# Side-chain replacements in a minibinder against a MarR family regulator

The target was a MarR family winged helix-turn-helix transcriptional regulator from Alicyclobacillus.

Target sequence: MMSLIEEIQHGQDRAIDRISLTVMQQAMVSGKVRPSDIAKTLQVNPSSVTRRVQTLEDEGRVSVVVDPNDHRSCLIDITDKGREELKRLEDAGLDVFSRILEGWSEDEVCTFANLTLRFANSMKNWRLSHPATQESKSTSPRKKRWR

Starting minibinder: SELTADELMRELARLFTSPEAAEFFLKEGREIRKRIDYSKSIKEIVKQLGREFLRILFRRGGNLSDEEFLALLLIFAVVLPKKR

In silico complex, binder last:
Amino acid sequence: MMSLIEEIQHGQDRAIDRISLTVMQQAMVSGKVRPSDIAKTLQVNPSSVTRRVQTLEDEGRVSVVVDPNDHRSCLIDITDKGREELKRLEDAGLDVFSRILEGWSEDEVCTFANLTLRFANSMKNWRLSHPATQESKSTSPRKKRWR
Amino acid sequence: SELTADELMRELARLFTSPEAAEFFLKEGREIRKRIDYSKSIKEIVKQLGREFLRILFRRGGNLSDEEFLALLLIFAVVLPKKR
């Protein structure tokens, strides 16, 4: 999914890599973020995140401050310029479904939606009415108590 | 009798084997349905859905289970108007 987003961005006016995008988006949603948290989220080397954060700061898209609770680390915050860049990317078609459904008519999209719901309901009914699988496989050793 | 969108989603949630995926489907679907402008064309609603799904992917860093991806597809299908 993230690599598809990167491909869509390359087809637009300007590419932005997934590390930069994740840094700015998480900073916008969560406020200040740590490079280590970004690296964990993306499963990449922390030094890759640090290099990209430096680039984003040089471009004025993020600001970096010393973590008041750990002076050896930093917190990343998005700037107004970074927020504008994210909005521009969203408006330029970072939407997943428009890319996937390019060339589909509205009738085709609606038919697909209706058939998808019909199929999903049939799958649900099949799963719930399948006594040959012994419903006990979903009960005794797996029954959980989440009161 | 006639199912509301909320009732339809609760019935579809029974498809999921993961409680986390069922909760994800119901919560994200409800929030998305609040934000969609249903007076818009199908193409505009599809664009809005794509933006909503992108925001979810960014929040999760792309970390969605297979059933959570299925949930997004079902939310897409529930939101679109039934015109035909």

All structures and effects on binding described here were computed, not measured.

## Round 1: V46I and L73R

With V46I and L73R applied, predicted binding fell far below that of the starting design, the first reference. Binder V46 in helix 3 had rested against target F97, and binder L73 in helix 4 against target F112 and T116. The variant could not be placed reliably. Burying a charge beside F112 seemed the likelier problem, although the replacements were not separated.

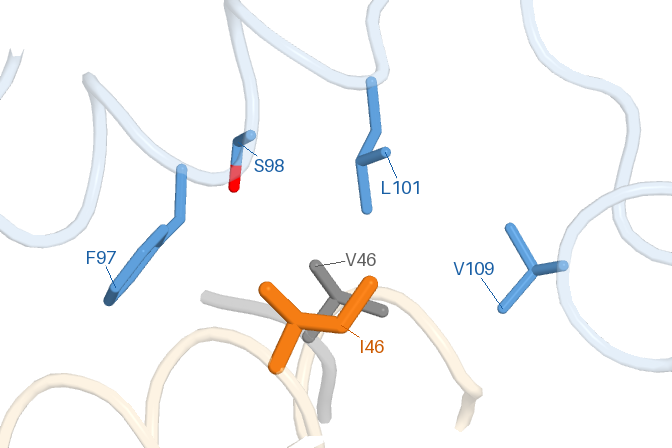
V46I near target F97, L101 and V109, with the old side chain gray, the new one orange and target residues blue. In every panel, a dashed line is a polar contact in that particular model; the text follows the consensus of the predictions, so the two can differ.

## Round 2: R14Q and R59N

R14Q with R59N was predicted to bind more loosely than the reference. Binder R14 in helix 1 had lain against target K124 and L128, whereas glutamine kept only K124. At binder position 59 in helix 3, asparagine hardly reached target V29, which arginine had contacted. The binder also moved, so the shorter side chains may have been only part of the explanation.

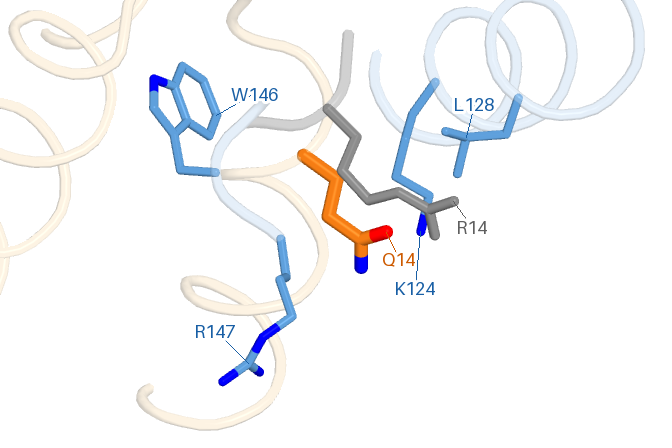
R14Q with target K124 and L128.

## Round 3: L12F and K82R

Predicted binding under L12F and K82R was severely impaired. Binder L12 in helix 1 had sat against target A120, while binder K82 in helix 4 only grazed target N114. No dependable complex emerged. An aromatic ring may have been too bulky opposite A120, but that remained an inference from a paired change.

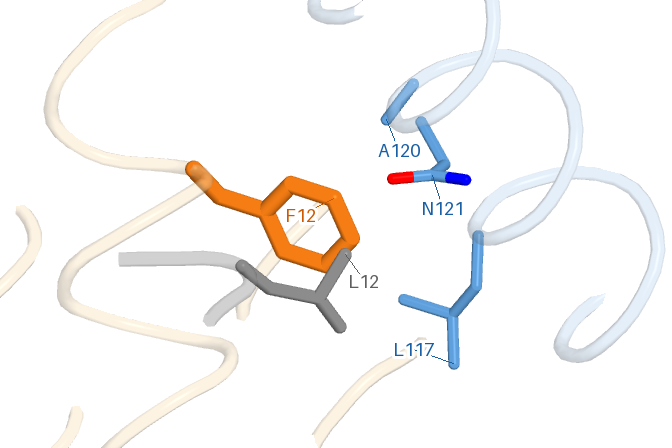
L12F with target L117, A120 and N121.

## Round 4: L15V and A77Y

With L15V and A77Y, binding was predicted to be greatly reduced. Binder L15 in helix 1 had contacted target M123 and K124 and shared a backbone hydrogen bond with R127. Binder A77 in helix 4 had nestled among target A113, T116 and L117. The variant had no trustworthy placement, perhaps because tyrosine could not fit where two helices had closed around a methyl group.

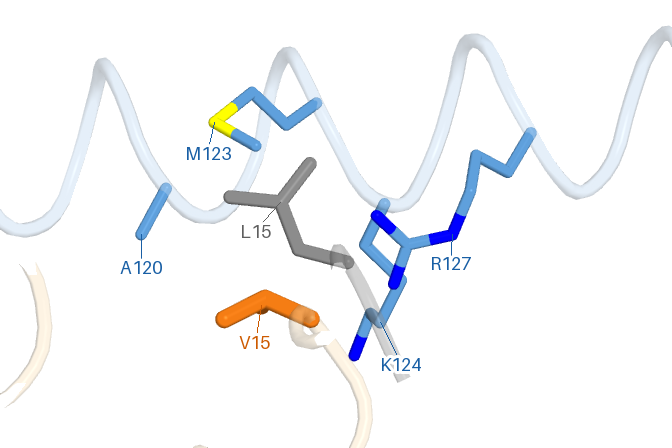
L15V with target M123, K124 and R127.

## Round 5: G50I and L57F

G50I with L57F was predicted to bind far more tightly than the reference. Both lay in binder helix 3. Glycine had scarcely touched the target, whereas isoleucine reached target L94 and F97. Phenylalanine exchanged the leucine's contact with target M1 for L4 and I5.

Binder V46 and F53 gave up target F97, while binder K47 gained target L94. Binder R51 formed a salt bridge with target E90, though it also approached the like-charged K87. Fuller burial of nonpolar surface plausibly explained the gain, without showing which replacement mattered more. Both were carried into the new reference.

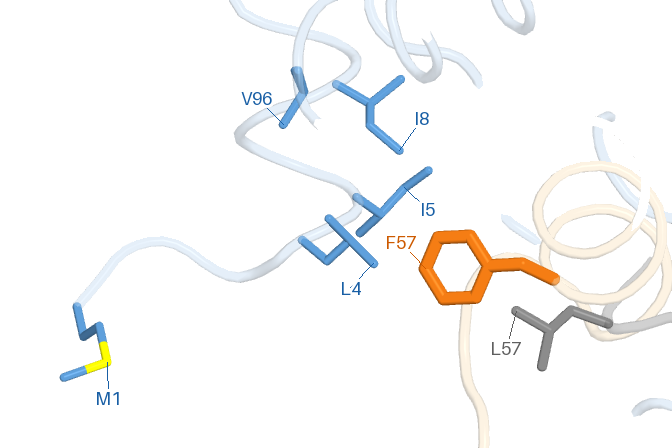
L57F with target M1, L4, I5 and I8.

## Round 6: K47S and F58K

Binding under K47S and F58K was predicted to be badly impaired. In binder helix 3, K47 had leaned on target L94, and F58 had lain among target L21, Q25, L89 and E90. The variant's position was too uncertain to read contacts from. Serine presumably lacked the lysine's reach, while lysine at 58 would have brought a charge between two leucines.

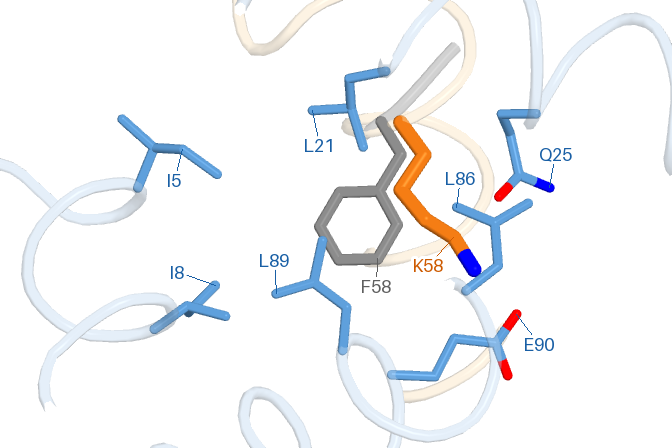
F58K, laid onto the earlier design's pose, with target L21, Q25, L89 and E90.

## Round 7: K47R and F58V

With K47R and F58V applied, predicted binding again dropped steeply. Binder R47 preserved the contact with target L94, but binder V58 retained only target L21. Binder F57 also lost target L4, and binder G61 its backbone hydrogen bond with target T22. Together with round 6, this suggested that position 58 needed a large hydrophobic side chain, though neither round changed it alone.

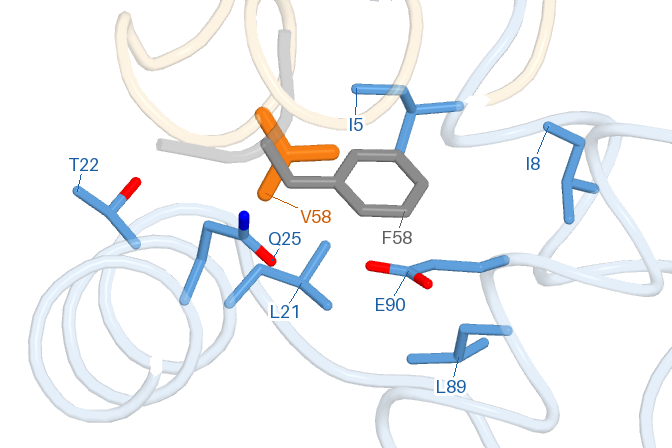
F58V with target L21, Q25, L89 and E90.

## Round 8: R55K and A77Y

R55K with A77Y was expected to be much looser than the reference. In binder helix 3, lysine still touched target E90 but lost the arginine's salt bridge to it and the contact with target Q25. Binder Y77 met target A113, N114 and L117, leaving T116. Binder F76 lost target F112, and binder E11 its salt bridge with target K124. Tyrosine may have wedged the helices apart, consistent with round 4, although the changes at 55 could also have contributed.

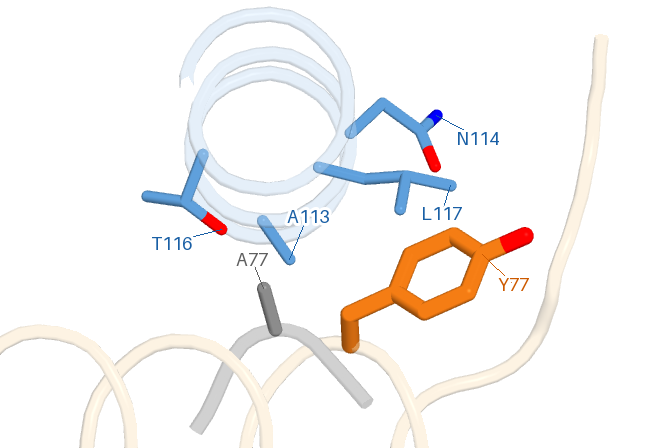
A77Y with target A113, N114, T116 and L117.

## Round 9: K43M

Predicted binding under K43M improved. In binder helix 3, a backbone hydrogen bond with target E106 gave way to methionine lying against that residue, perhaps covering its aliphatic stem. Farther away, binder F58 and G61 gained backbone hydrogen bonds with target T22 and R18, respectively. The contacts left the mechanism uncertain, but the gain belonged to this single replacement, which joined the reference.

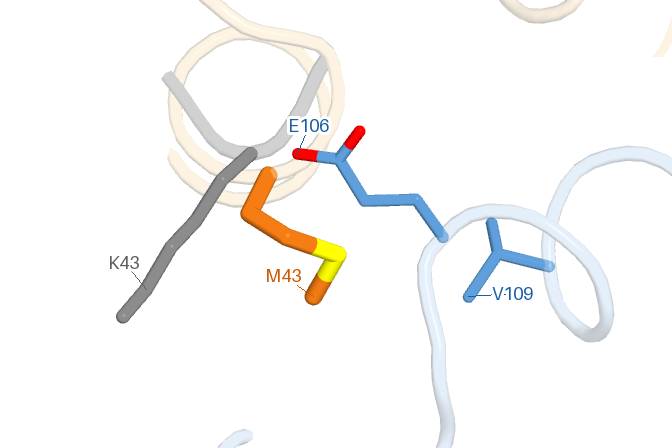
K43M with target E106 and V109.

## Round 10: I50L and G61H

With I50L and G61H, binding was expected to weaken greatly. Binder L50 kept target F97 but traded L94 for S98. In the loop after binder helix 3, histidine lost the glycine's backbone hydrogen bonds with target R18 and T22 and only brushed the surface. Binder R51 also lost its salt bridge with target E90. Either isoleucine's branching or glycine's backbone freedom could have been important.

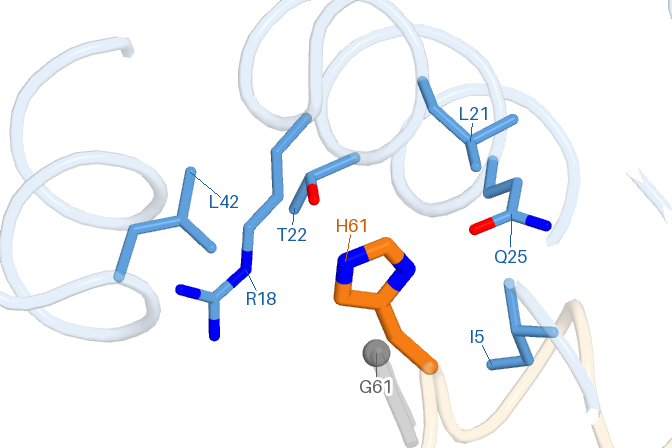
G61H with target R18, T22 and Q25.

## Round 11: T17M and F57K

T17M with F57K was predicted to bind far more loosely than the reference. Binder T17, in the loop after helix 1, had skimmed target R127, and methionine found no lasting partner. Binder F57 had by now covered target M1, L4 and I5, of which lysine kept only I5. The binder shifted, and its E11 and R14 both lost target K124. A charge on that hydrophobic patch was the more plausible cause.

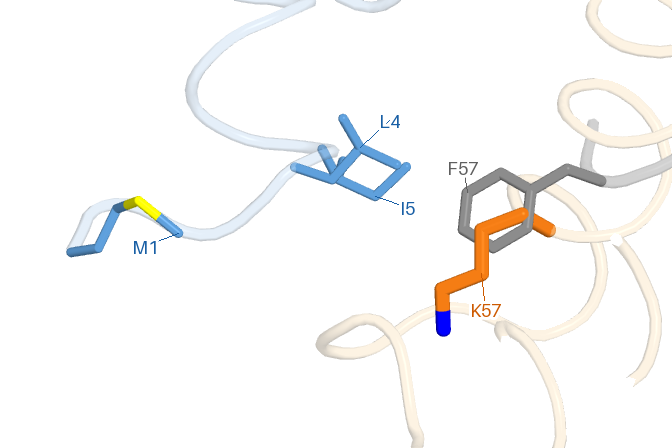
F57K with target M1, L4 and I5.

## Round 12: L15G and T17P

Binding under L15G and T17P was predicted to be preserved. Binder G15 lost the leucine's contacts with target M123 and K124 but kept the backbone hydrogen bond with R127, against which binder P17 now rested. Proline may have compensated, or the leucine may have mattered little, which would point to A77Y in round 4. The reference was unchanged.

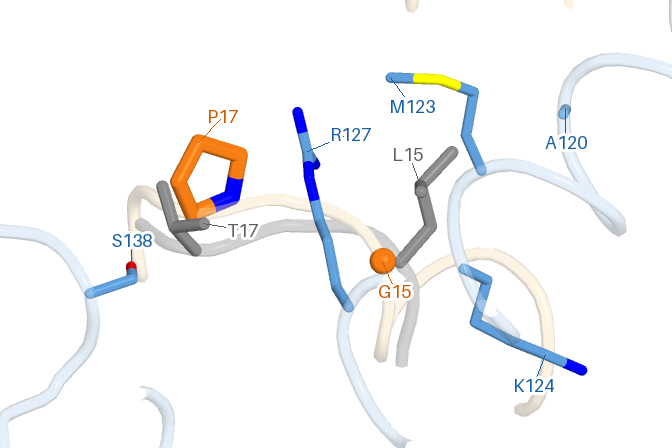
L15G and T17P with target M123, K124 and R127.

## Round 13: L8E

With L8E applied, predicted binding was maintained. Leucine and glutamate at this position in binder helix 1 both made only glancing contact with target L117, so the charge could probably remain solvated. Binder F76 lost target V109 at no evident cost. The replacement was not kept.

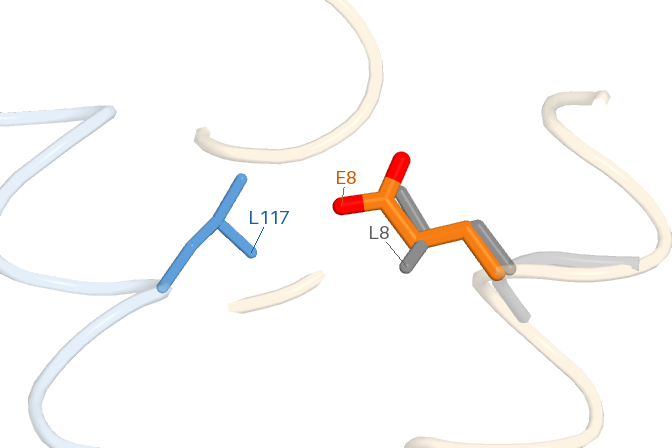
L8E with target L117.

## Round 14: R60K and R84Q

R60K with R84Q was computed to be about level with the reference. At the end of binder helix 3, arginine and lysine both merely skirted target T22 and L42. Binder R84 had paired with target D107 in the starting design, but had no persistent partner in the reference, and glutamine found none. Both positions appeared peripheral, and neither replacement was retained.

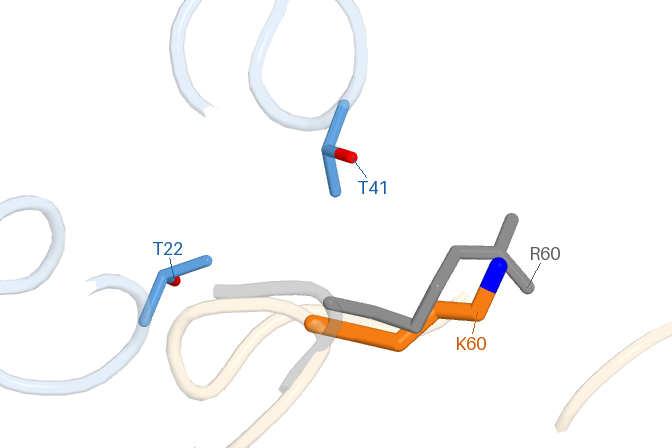
R60K with target T22 and T41.

## Round 15: I42V and L54R

Predicted binding under I42V and L54R was strongly impaired. In binder helix 3, V42 kept the isoleucine's contacts with target E106 and C110 and added V109. Binder L54 had sat over target G93, whereas arginine met F97. The binder moved, losing the contact of its K47 with target L94 and the salt bridge of its R51 with target E90. The long, charged arginine looked the more disruptive replacement.

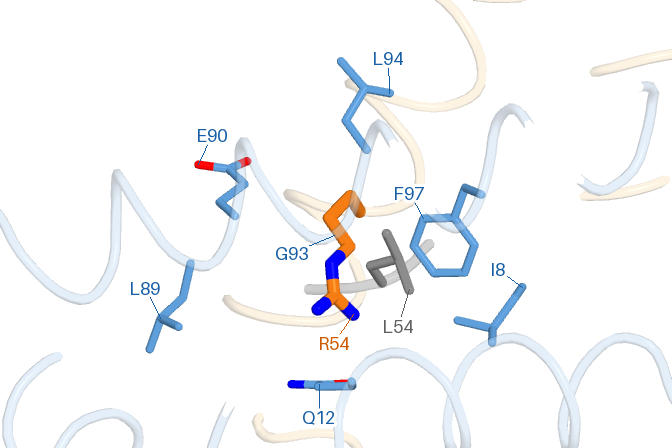
L54R with target E90, G93, L94 and F97.

## Round 16: R14K

With R14K, predicted binding held steady. Binder K14 stayed against target K124 and let go of L128. Glutamine had lost the same contact in round 2, so that loss alone probably did not explain the earlier decline. The reference kept its arginine.

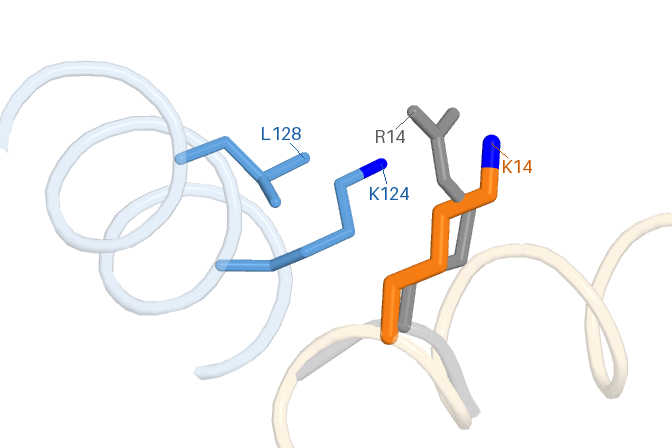
R14K with target K124 and L128.

## Round 17: L80V and P81K

L80V with P81K was expected to bind about as well as the reference. In binder helix 4, V80 retained target V109 and A113 and added C110. Binder K81 exchanged the proline's contacts with target A113 and N114 for L117. This end of the helix seemed to accept alternative packing, and neither replacement was adopted.

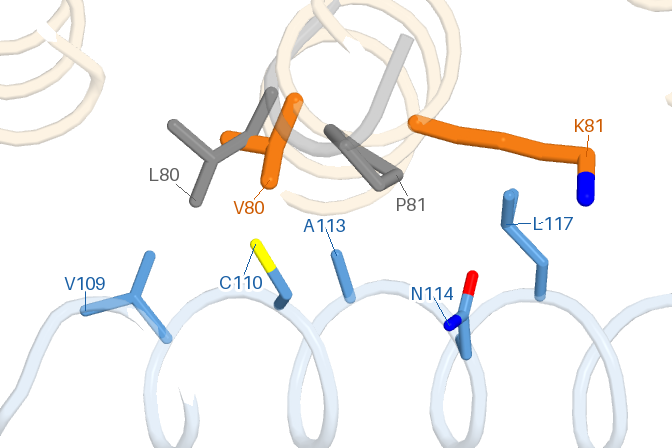
L80V and P81K with target V109, C110, A113, N114 and L117.

## Round 18: L80V

Binding under L80V alone was also predicted to be preserved. Binder V80 again contacted target V109, C110 and A113, while binder I42 took over V109 from binder F76. The smaller hydrophobic residue evidently sufficed, implying that P81K had been roughly neutral too. The reference stood.

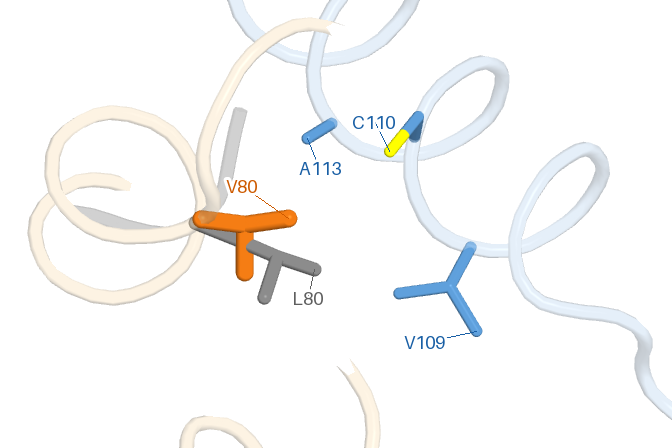
L80V with target V109, C110 and A113.

## Round 19: L12N and L54R

With L12N and L54R applied, predicted binding was sharply reduced. Binder L12 made only marginal contact with target L117 and A120 in this reference, as did asparagine. Binder R54 hydrogen-bonded to the backbone of target L89 and E90 and lay against E90, G93, L94 and F97. Meanwhile binder K47 lost target L94, and binder R14 lost target K124 and L128. As in round 15, accommodating arginine may have cost more than its new contacts returned, although it was never tested alone.

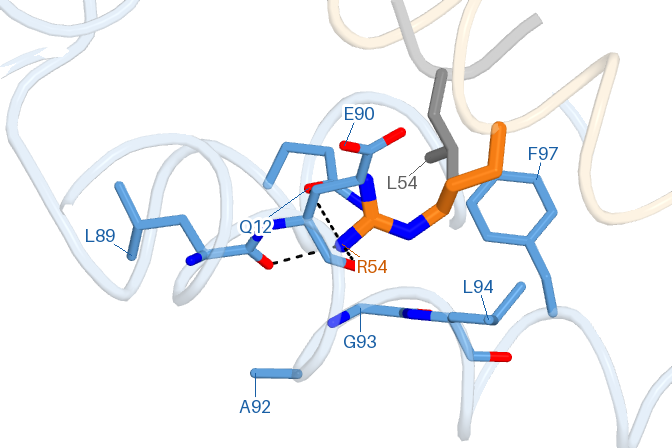
L54R with target L89, E90, G93, L94 and F97.

## The final design

The best design was the reference from round 9, carrying K43M, G50I and L57F. It was predicted to bind far better than the start, with a confidently modelled interface.

Final sequence: SELTADELMRELARLFTSPEAAEFFLKEGREIRKRIDYSKSIMEIVKQLIREFLRIFFRRGGNLSDEEFLALLLIFAVVLPKKR

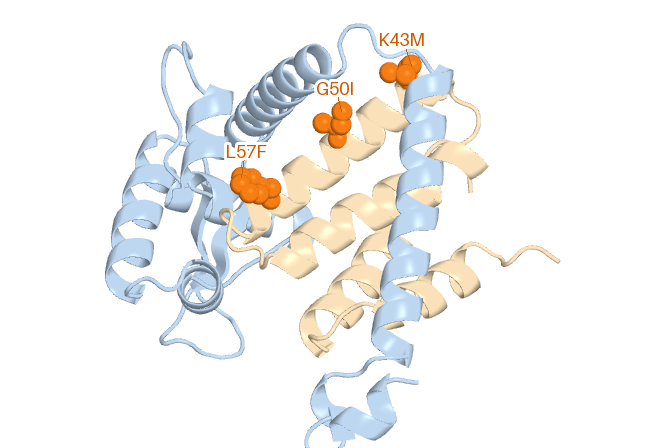
The final complex, with the target pale blue, the binder pale orange and side chains differing from the start as orange spheres.

## What this target wanted

The predictions favored a hydrophobic face on binder helix 3: I50 against target L94 and F97, L54 over G93, F57 on M1, L4 and I5, and F58 between L21 and L89. Around it, they preferred methionine to lysine at binder 43, beside target E106. The best model also retained salt bridges from binder R51 and R55 to target E90, and a glycine at binder 61 hydrogen-bonded to target R18 and T22.

On binder helix 4, the predictions favored nonpolar L73 against target F112 and T116, and a small A77 among target A113, T116 and L117. Binder 80 accepted leucine or valine, and positions 8, 14, 15, 17, 60, 81 and 84 each tolerated at least one replacement.

The predictions argued against positive charge at binder 54, 57, 58 and 73, a small side chain at 58, and bulk at 61 or 77. All those warnings came from paired replacements, with the evidence strongest at 54, 58 and 77, where a large predicted loss recurred with different partners.